Editing a nanobody against a streptococcal DUF1934 protein

The target is a DUF1934 domain-containing protein from Streptococcus. Its site is a largely hydrophobic surface of strands and adjoining loops, dotted with polar and charged residues.

Target sequence: MKIKLENTITIDNQIDVITEEYEAEWVKKGDIHYFSYSNNEKEKVVIKYKENELVMSRFSSPTSVMRFRLKNYDNAKIATPMGLQNLVTKTNHLEMDVQHKKIFLHYDLLIEPETDNILASYQLLLNWFD

Starting nanobody: EVQLVESGGGLVQPGGSLRLSCAASGRIYIILPMGWYRQAPGKGRELVAGIDYGGGVIGYADSVKGRFTISRDNAKNTLYLQMNSLRPEDTAVYYCAFLILNLSSPMVYFTVYWGQGTLVTVSS

Structure prediction before any mutation:
Amino acid sequence: MKIKLENTITIDNQIDVITEEYEAEWVKKGDIHYFSYSNNEKEKVVIKYKENELVMSRFSSPTSVMRFRLKNYDNAKIATPMGLQNLVTKTNHLEMDVQHKKIFLHYDLLIEPETDNILASYQLLLNWFD
Amino acid sequence: EVQLVESGGGLVQPGGSLRLSCAASGRIYIILPMGWYRQAPGKGRELVAGIDYGGGVIGYADSVKGRFTISRDNAKNTLYLQMNSLRPEDTAVYYCAFLILNLSSPMVYFTVYWGQGTLVTVSS
Repeated sequence: MKIKLENTITIDNQIDVITEEYEAEWVKKGDIHYFSYSNNEKEKVVIKYKENELVMSRFSSPTSVMRFRLKNYDNAKIATPMGLQNLVTKTNHLEMDVQHKKIFLHYDLLIEPETDNILASYQLLLNWFD
Repeated sequence: EVQLVESGGGLVQPGGSLRLSCAASGRIYIILPMGWYRQAPGKGRELVAGIDYGGGVIGYADSVKGRFTISRDNAKNTLYLQMNSLRPEDTAVYYCAFLILNLSSPMVYFTVYWGQGTLVTVSS
């Protein structure tokens, strides 16, 4: 099956829209949904969704992990060429529509929790289909 | 797309001072983390000083502590290295490095950008 990721990224007043599509697997175990695919860098990506929480793991070296809980600040550990960077997510909207096979995730990327220093805002639409 | 321009290098006598600048221009969204590196003849590139986006100093190489000061001006996207009490062993090509948020992927990625380098020579 396929997964389409459409991300609208806002920095200041500039908006960029990026879309990627991958061959993917979807597995449901109880109330937990798992999506997995290989990205363009041939790294495995796993998206775990449970209720009001989404976790993205990118199996880079070291592994990058972003956590999103609706209306919360969470940790983002992002691998970079200069080492692992610790950032923060603020999740403004998180919703799964299983009937229409969509996940909506809106979040702000920050350096520190509970500050006005927003690095970028992301509106991610994840859509899976055959 | 992004250009990094280092300046402020040159020839200086032992005990002297220099101020290096690295200005980032072009389409730049976010710069994290920032640092100065140097490469002496016949040696590998080493970190000299690092600074985070909020202006907190990440660290200095032991050999430069107390003599060098890293700083930045976010409004100008410019990184500075104030070098005081220079010694002959500080002779090297100095490079600035920026991490810039990559907008070509729906995932959060950072790309490192290196300056071309500026030569600092400390000699009597």

The structures and the binding outcomes drawn from them are computed, not measured. Numbering is sequential along each chain. Each trial edits the parent, the best design so far, in its binding loops: CDR1 (edited at positions 27 to 33), CDR2 (53) or CDR3 (98 to 112).

Our calculations indicate that trial 1, L to V at position 103, S to R at 104 and M to F at 107, favors complex formation. Where methionine met target M56 and R58, the ring reaches I47, M56, M66, F68 and L124, plausibly filling that hydrophobic patch better. The valine loses target I11, and the arginine contacts little. All three edits carry forward.

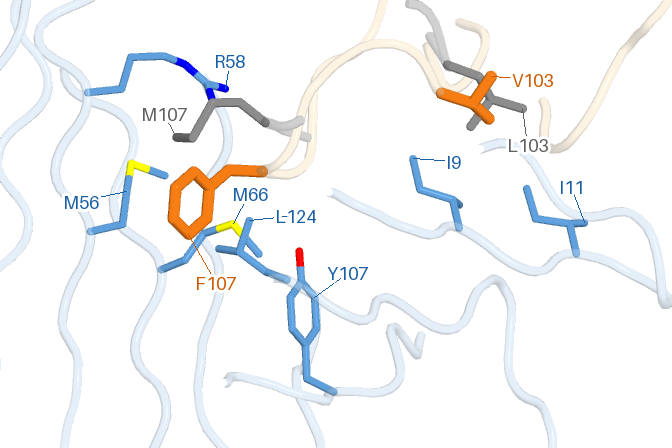
M to F at 107 and L to V at 103, old side chains gray and new orange, with target residues including I9, M56 and L124 blue. Throughout, dashed lines are the polar contacts of just the one model drawn; only those that persist from model to model count as bonds in the text.

If R to Y at position 104, S to G at 105 and P to T at 106 are engineered in for trial 2, the target is predicted to find a looser partner. Tyrosine gains contact with target I18 and threonine hydrogen bonds to E20, so local contacts don't explain the decline. Adding glycine while removing proline may slacken the loop.

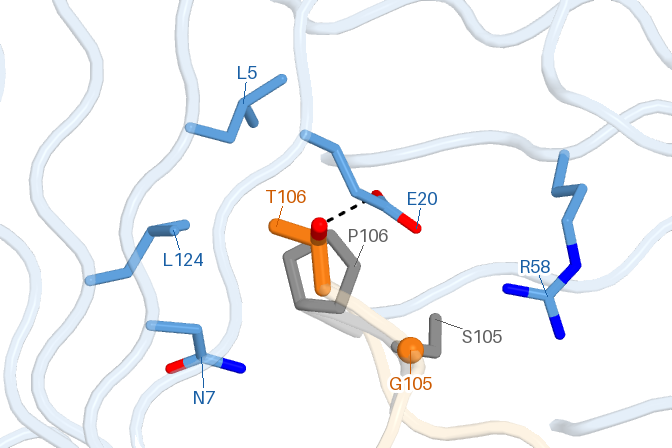
P to T at 106 and S to G at 105, with target L5, N7 and E20.

With R to S at position 27 and I to D at 30, the trial 3 binder is expected to bind worse. The arginine's salt bridge to target D16 and the isoleucine's contact with L119 vanish, and the binder shifts. Aspartate probably suits that leucine poorly.

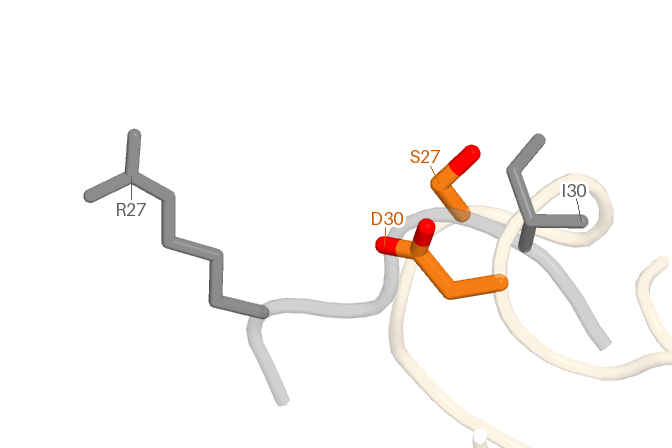
R to S at 27 and I to D at 30, with the parent overlaid on the new pose.

The trial 4 sequence, containing I to F at position 30, L to K at 99 and V to W at 112, binds far more loosely in prediction. No reliable arrangement emerges. The old side chains lay against target L119 and the loop around M82, where extra bulk or charge may not fit.

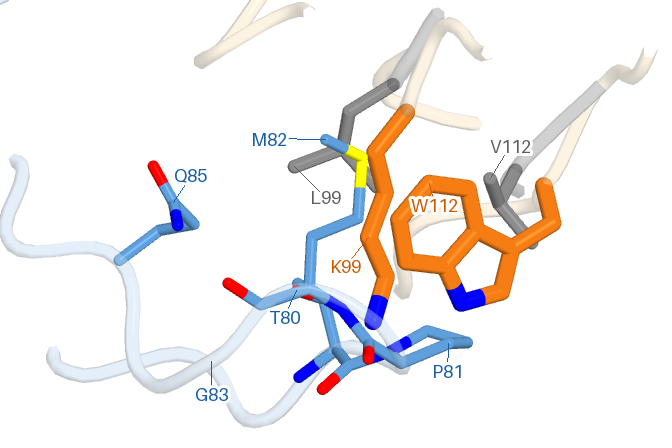
L to K at 99 and V to W at 112, placed on the parent's pose near target T80, P81 and M82.

Introduce L to N at position 32, Y to V at 53 and L to R at 99, and trial 5 gives a predicted decline in binding. The first two give up target L87 and I111, while arginine trades M82 and Q85 for P81. Lost hydrophobic contact is a likely cost.

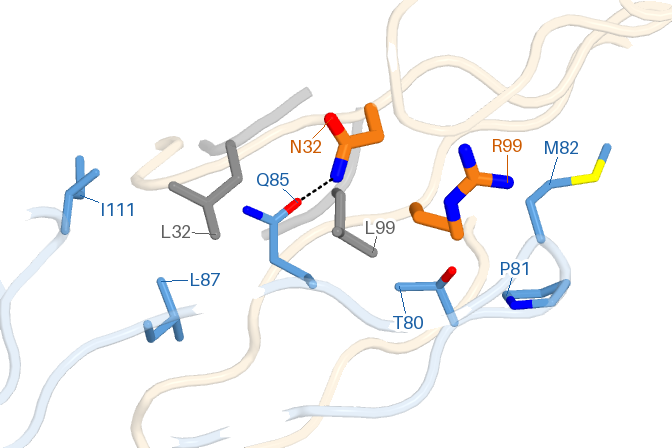
L to R at 99 and L to N at 32, with target M82, Q85 and L87.

Relative to the parent, trial 6, with I to V at position 30, S to T at 105 and P to S at 106, is predicted to bind better. Valine keeps target L119 and adds I11, while threonine loses a backbone hydrogen bond to N7. The new serine bonds to target N7 and E20, offering a hydroxyl and a backbone NH that proline lacks. Credit stays shared, and this becomes the parent.

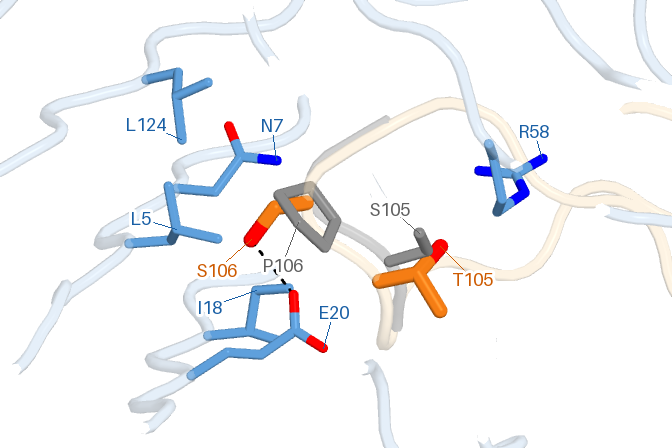
P to S at 106 and S to T at 105, with target L5, N7 and E20.

Calculations indicate that trial 7, I to N at position 28, L to M at 32 and S to Y at 106, disfavors complex formation. Asparagine loses the backbone bond to target Q14, and methionine leaves Q85 and L87 for I111. Tyrosine bonds to target Y37 instead of N7 and E20. The binder moves, perhaps to accommodate the ring.

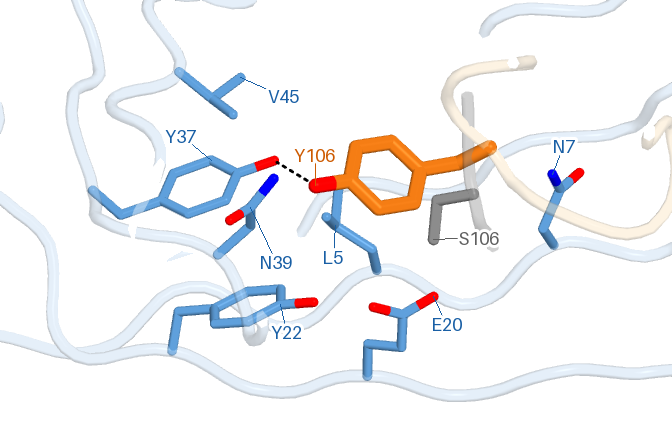
S to Y at 106, with target L5, E20 and Y37.

Build in I to P at position 28, Y to R at 53 and L to F at 99, and trial 8 is a looser predicted partner. Proline loses the bond to target Q14, arginine loses L119, and phenylalanine trades T80 and Q85 for P81. Binder F107 also slips partly off its hydrophobic patch, which may contribute.

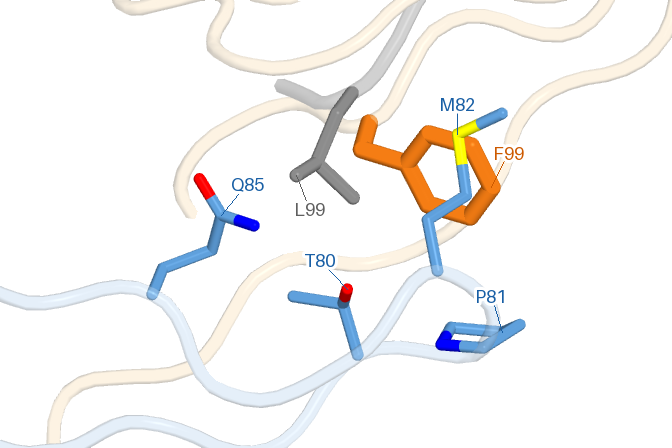
L to F at 99, with target T80, P81, M82 and Q85.

If L to I at position 32 and R to N at 104 are made, as in trial 9, the binder is expected to bind far worse. Position 104 stays peripheral, but isoleucine loses leucine's hold on target Q85 and L87, and CDR1 loses contacts with target Q14. Branching nearer the backbone may unsettle that loop.

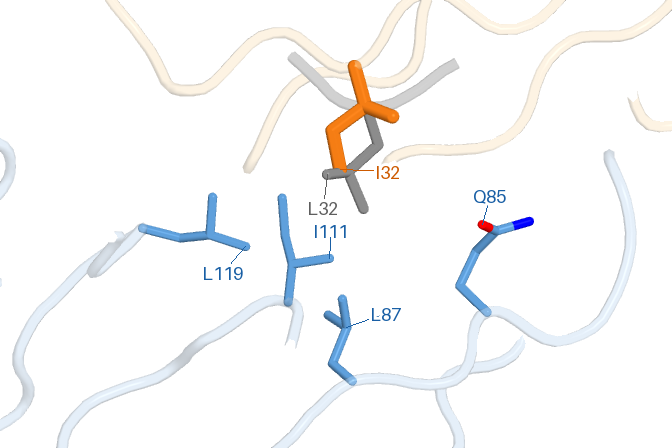
L to I at 32, with target Q85 and L87.

The trial 10 sequence, with S to H at position 106, F to R at 107 and F to I at 110, is modelled as binding much more loosely. It cannot be placed with confidence. One suspect is the charge replacing a ring that sat among target I47, M56 and F68.

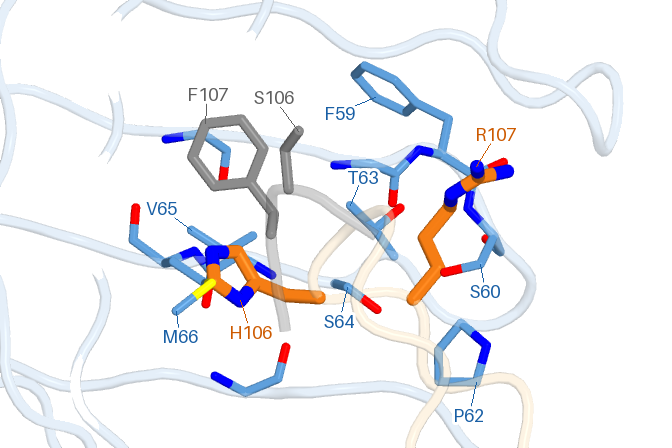
S to H at 106 and F to R at 107, placed on the parent's pose near target M56, R58 and M66.

Introduce T to I at position 105, Y to L at 109 and F to W at 110, and predicted binding declines in trial 11. Isoleucine meets target E41, leucine leaves R58 for M66, I78 and L109, and tryptophan leaves I78 and L87 for A79 and P81. The binder shifts and sheds several CDR1 contacts, possibly outweighing the gains.

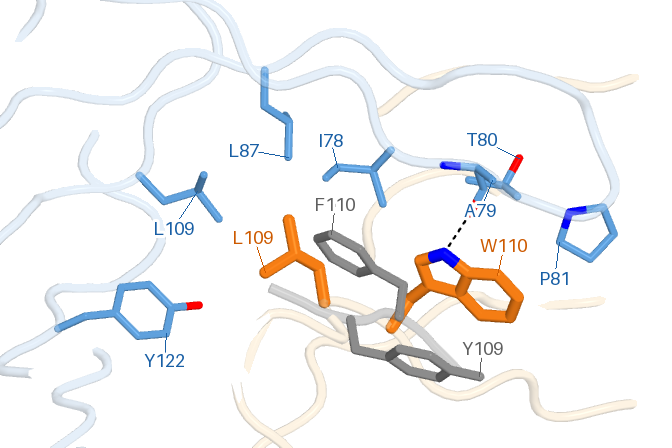
F to W at 110 and Y to L at 109, with target I78, A79 and P81.

Against the parent, trial 12, I to T at position 28 and P to N at 33, is computed to bind better. Threonine keeps the backbone bond to target Q14 and now nestles against I11 and Q14. That may outweigh asparagine merely grazing target Q85, where proline rested. Both edits carry forward.

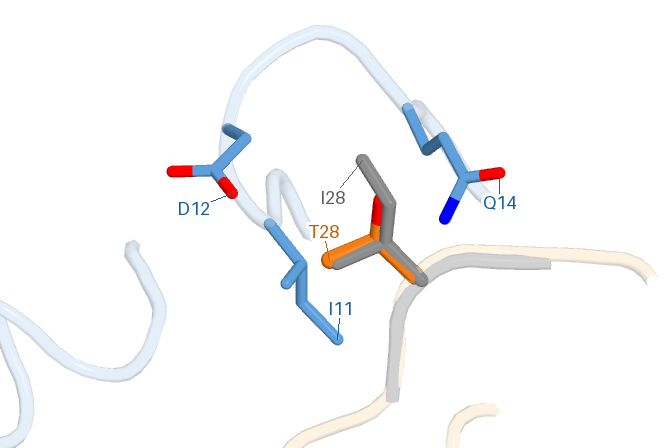
I to T at 28, with target I11, D12 and Q14.

Our calculations find trial 13, S to T at position 106 and Y to S at 109, roughly neutral toward complex formation. Threonine preserves a hydroxyl bond to target E20, while serine surrenders most contact with R58, suggesting the tyrosine ring is dispensable. The parent stays.

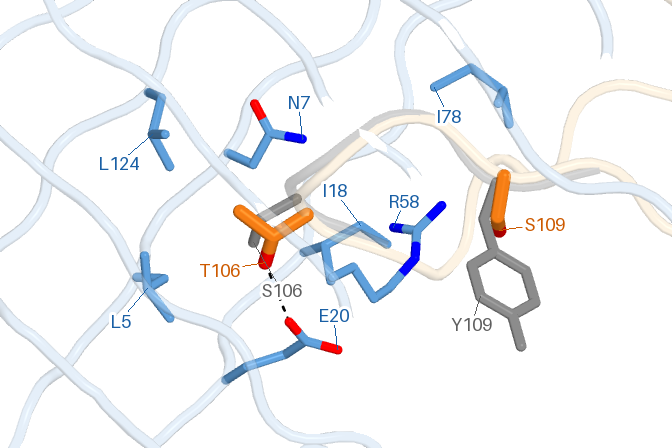
S to T at 106 and Y to S at 109, with target N7, E20 and R58.

With Y to I at position 109 and V to I at 112 engineered in, trial 14 is predicted to be an essentially unchanged partner. The first still touches target R58, the second P81 and M82. Neither edit is kept.

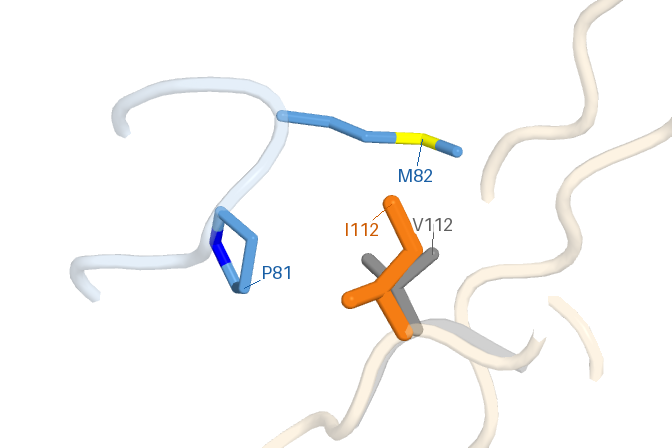
V to I at 112, with target P81 and M82.

If L to Y at position 99, R to Q at 104 and V to L at 112 are made, trial 15 is expected to bind worse. Tyrosine trades target Q85 for P81, and glutamine stays peripheral. Leucine at 112 loses target P81 and M82, hinting that this spot prefers the branching of valine or isoleucine.

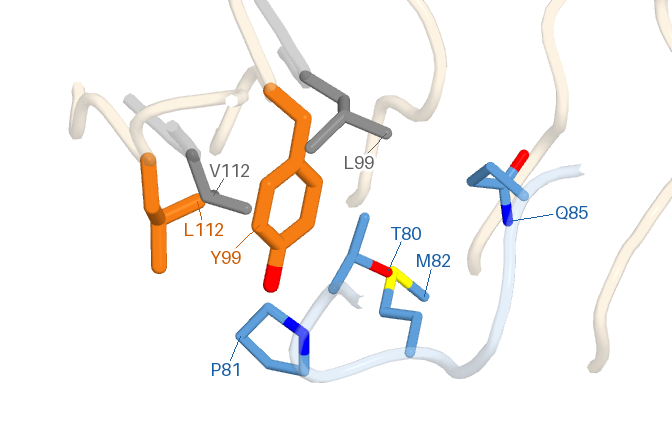
L to Y at 99 and V to L at 112, with target P81, M82 and Q85.

The trial 16 sequence, containing R to K at position 27, T to K at 105 and F to L at 107, binds with about the same predicted tightness. Position 27 loses its salt bridge to target D16, while 105 gains one to E41. Leucine covers a smaller patch, target V45 and M56. These changes may cancel, and the parent stays.

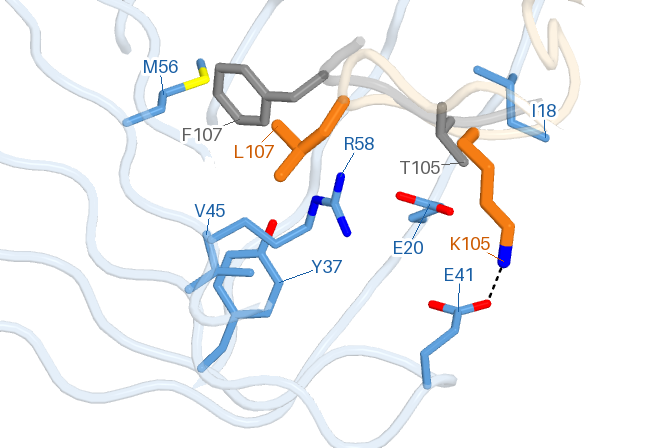
F to L at 107 and T to K at 105, with target E41, V45 and M56.

Introduce F to M at position 98, T to V at 105 and Y to N at 109, and trial 17 shows no clear shift in predicted binding. The first two positions still only brush the target, and asparagine hydrogen bonds to target R58, where tyrosine leaned. The parent is retained.

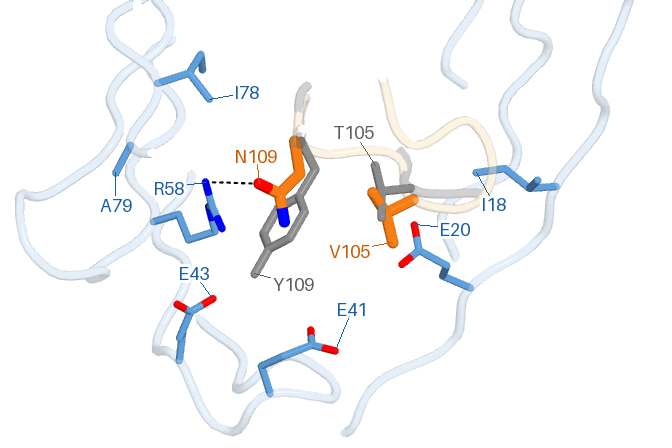
T to V at 105 and Y to N at 109, with target I18, E20 and R58.

Relative to the parent, trial 18, L to E at position 99 and L to I at 101, is predicted to bind worse. Glutamate hydrogen bonds to target T80 and the M82 backbone but loses Q85, while isoleucine settles against Y122. The new bonds may not repay the cost of stripping water from a charge.

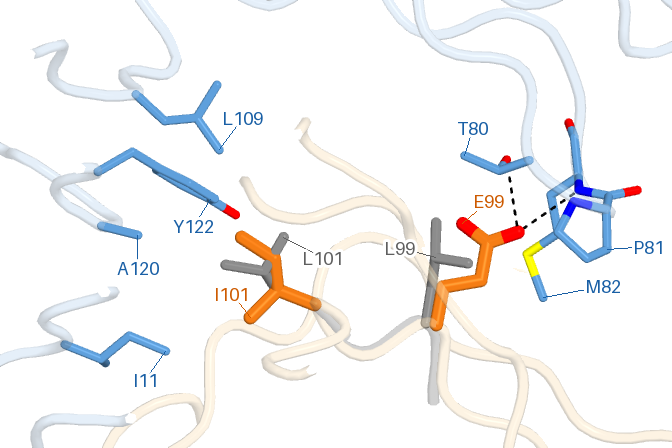
L to E at 99 and L to I at 101, with target T80, M82 and Y122.

The best design combines the edits of trials 1, 6 and 12, and is predicted to bind far better than the start, with a confidently modelled interface.

Final sequence: EVQLVESGGGLVQPGGSLRLSCAASGRTYVILNMGWYRQAPGKGRELVAGIDYGGGVIGYADSVKGRFTISRDNAKNTLYLQMNSLRPEDTAVYYCAFLILNVRTSFVYFTVYWGQGTLVTVSS

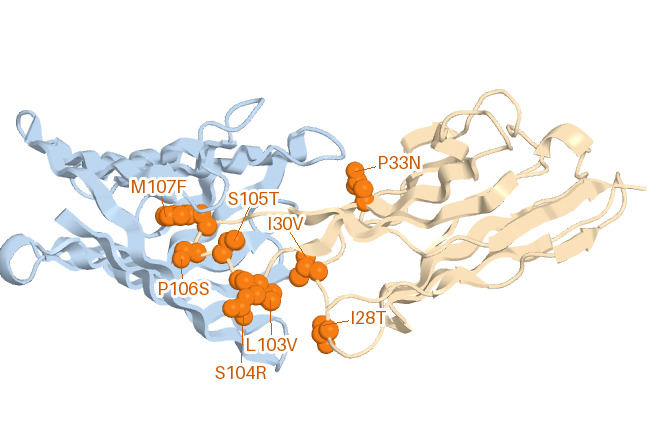
The final complex, target pale blue and binder pale orange, with side chains that differ from the start as orange spheres.

Because edits always came in groups, single-position preferences are inferences. The predictions favor a hydrophobic CDR3: binder F107 against target M56, M66 and F68, with leucine a possible substitute; binder V108, never varied, against target I78 and Y122; and binder F110 against target T80 and L87. The target loop around M82 suits leucine at binder position 99 and valine or isoleucine at 112. Binder V30, L32 and Y53 extend the hydrophobic contact to target I11, L87, I111 and L119.

For polar contacts, the predictions favor a small hydroxyl side chain at binder position 106 facing target E20, threonine at 28 beside target Q14, and arginine at 27 near target D16. Binder positions 105 and 109 appear more forgiving. They argue against charge at binder positions 30, 99 or 107, large rings at 106 or 112, and replacing binder L32 or L99: every variant that changed either leucine had weaker predicted binding.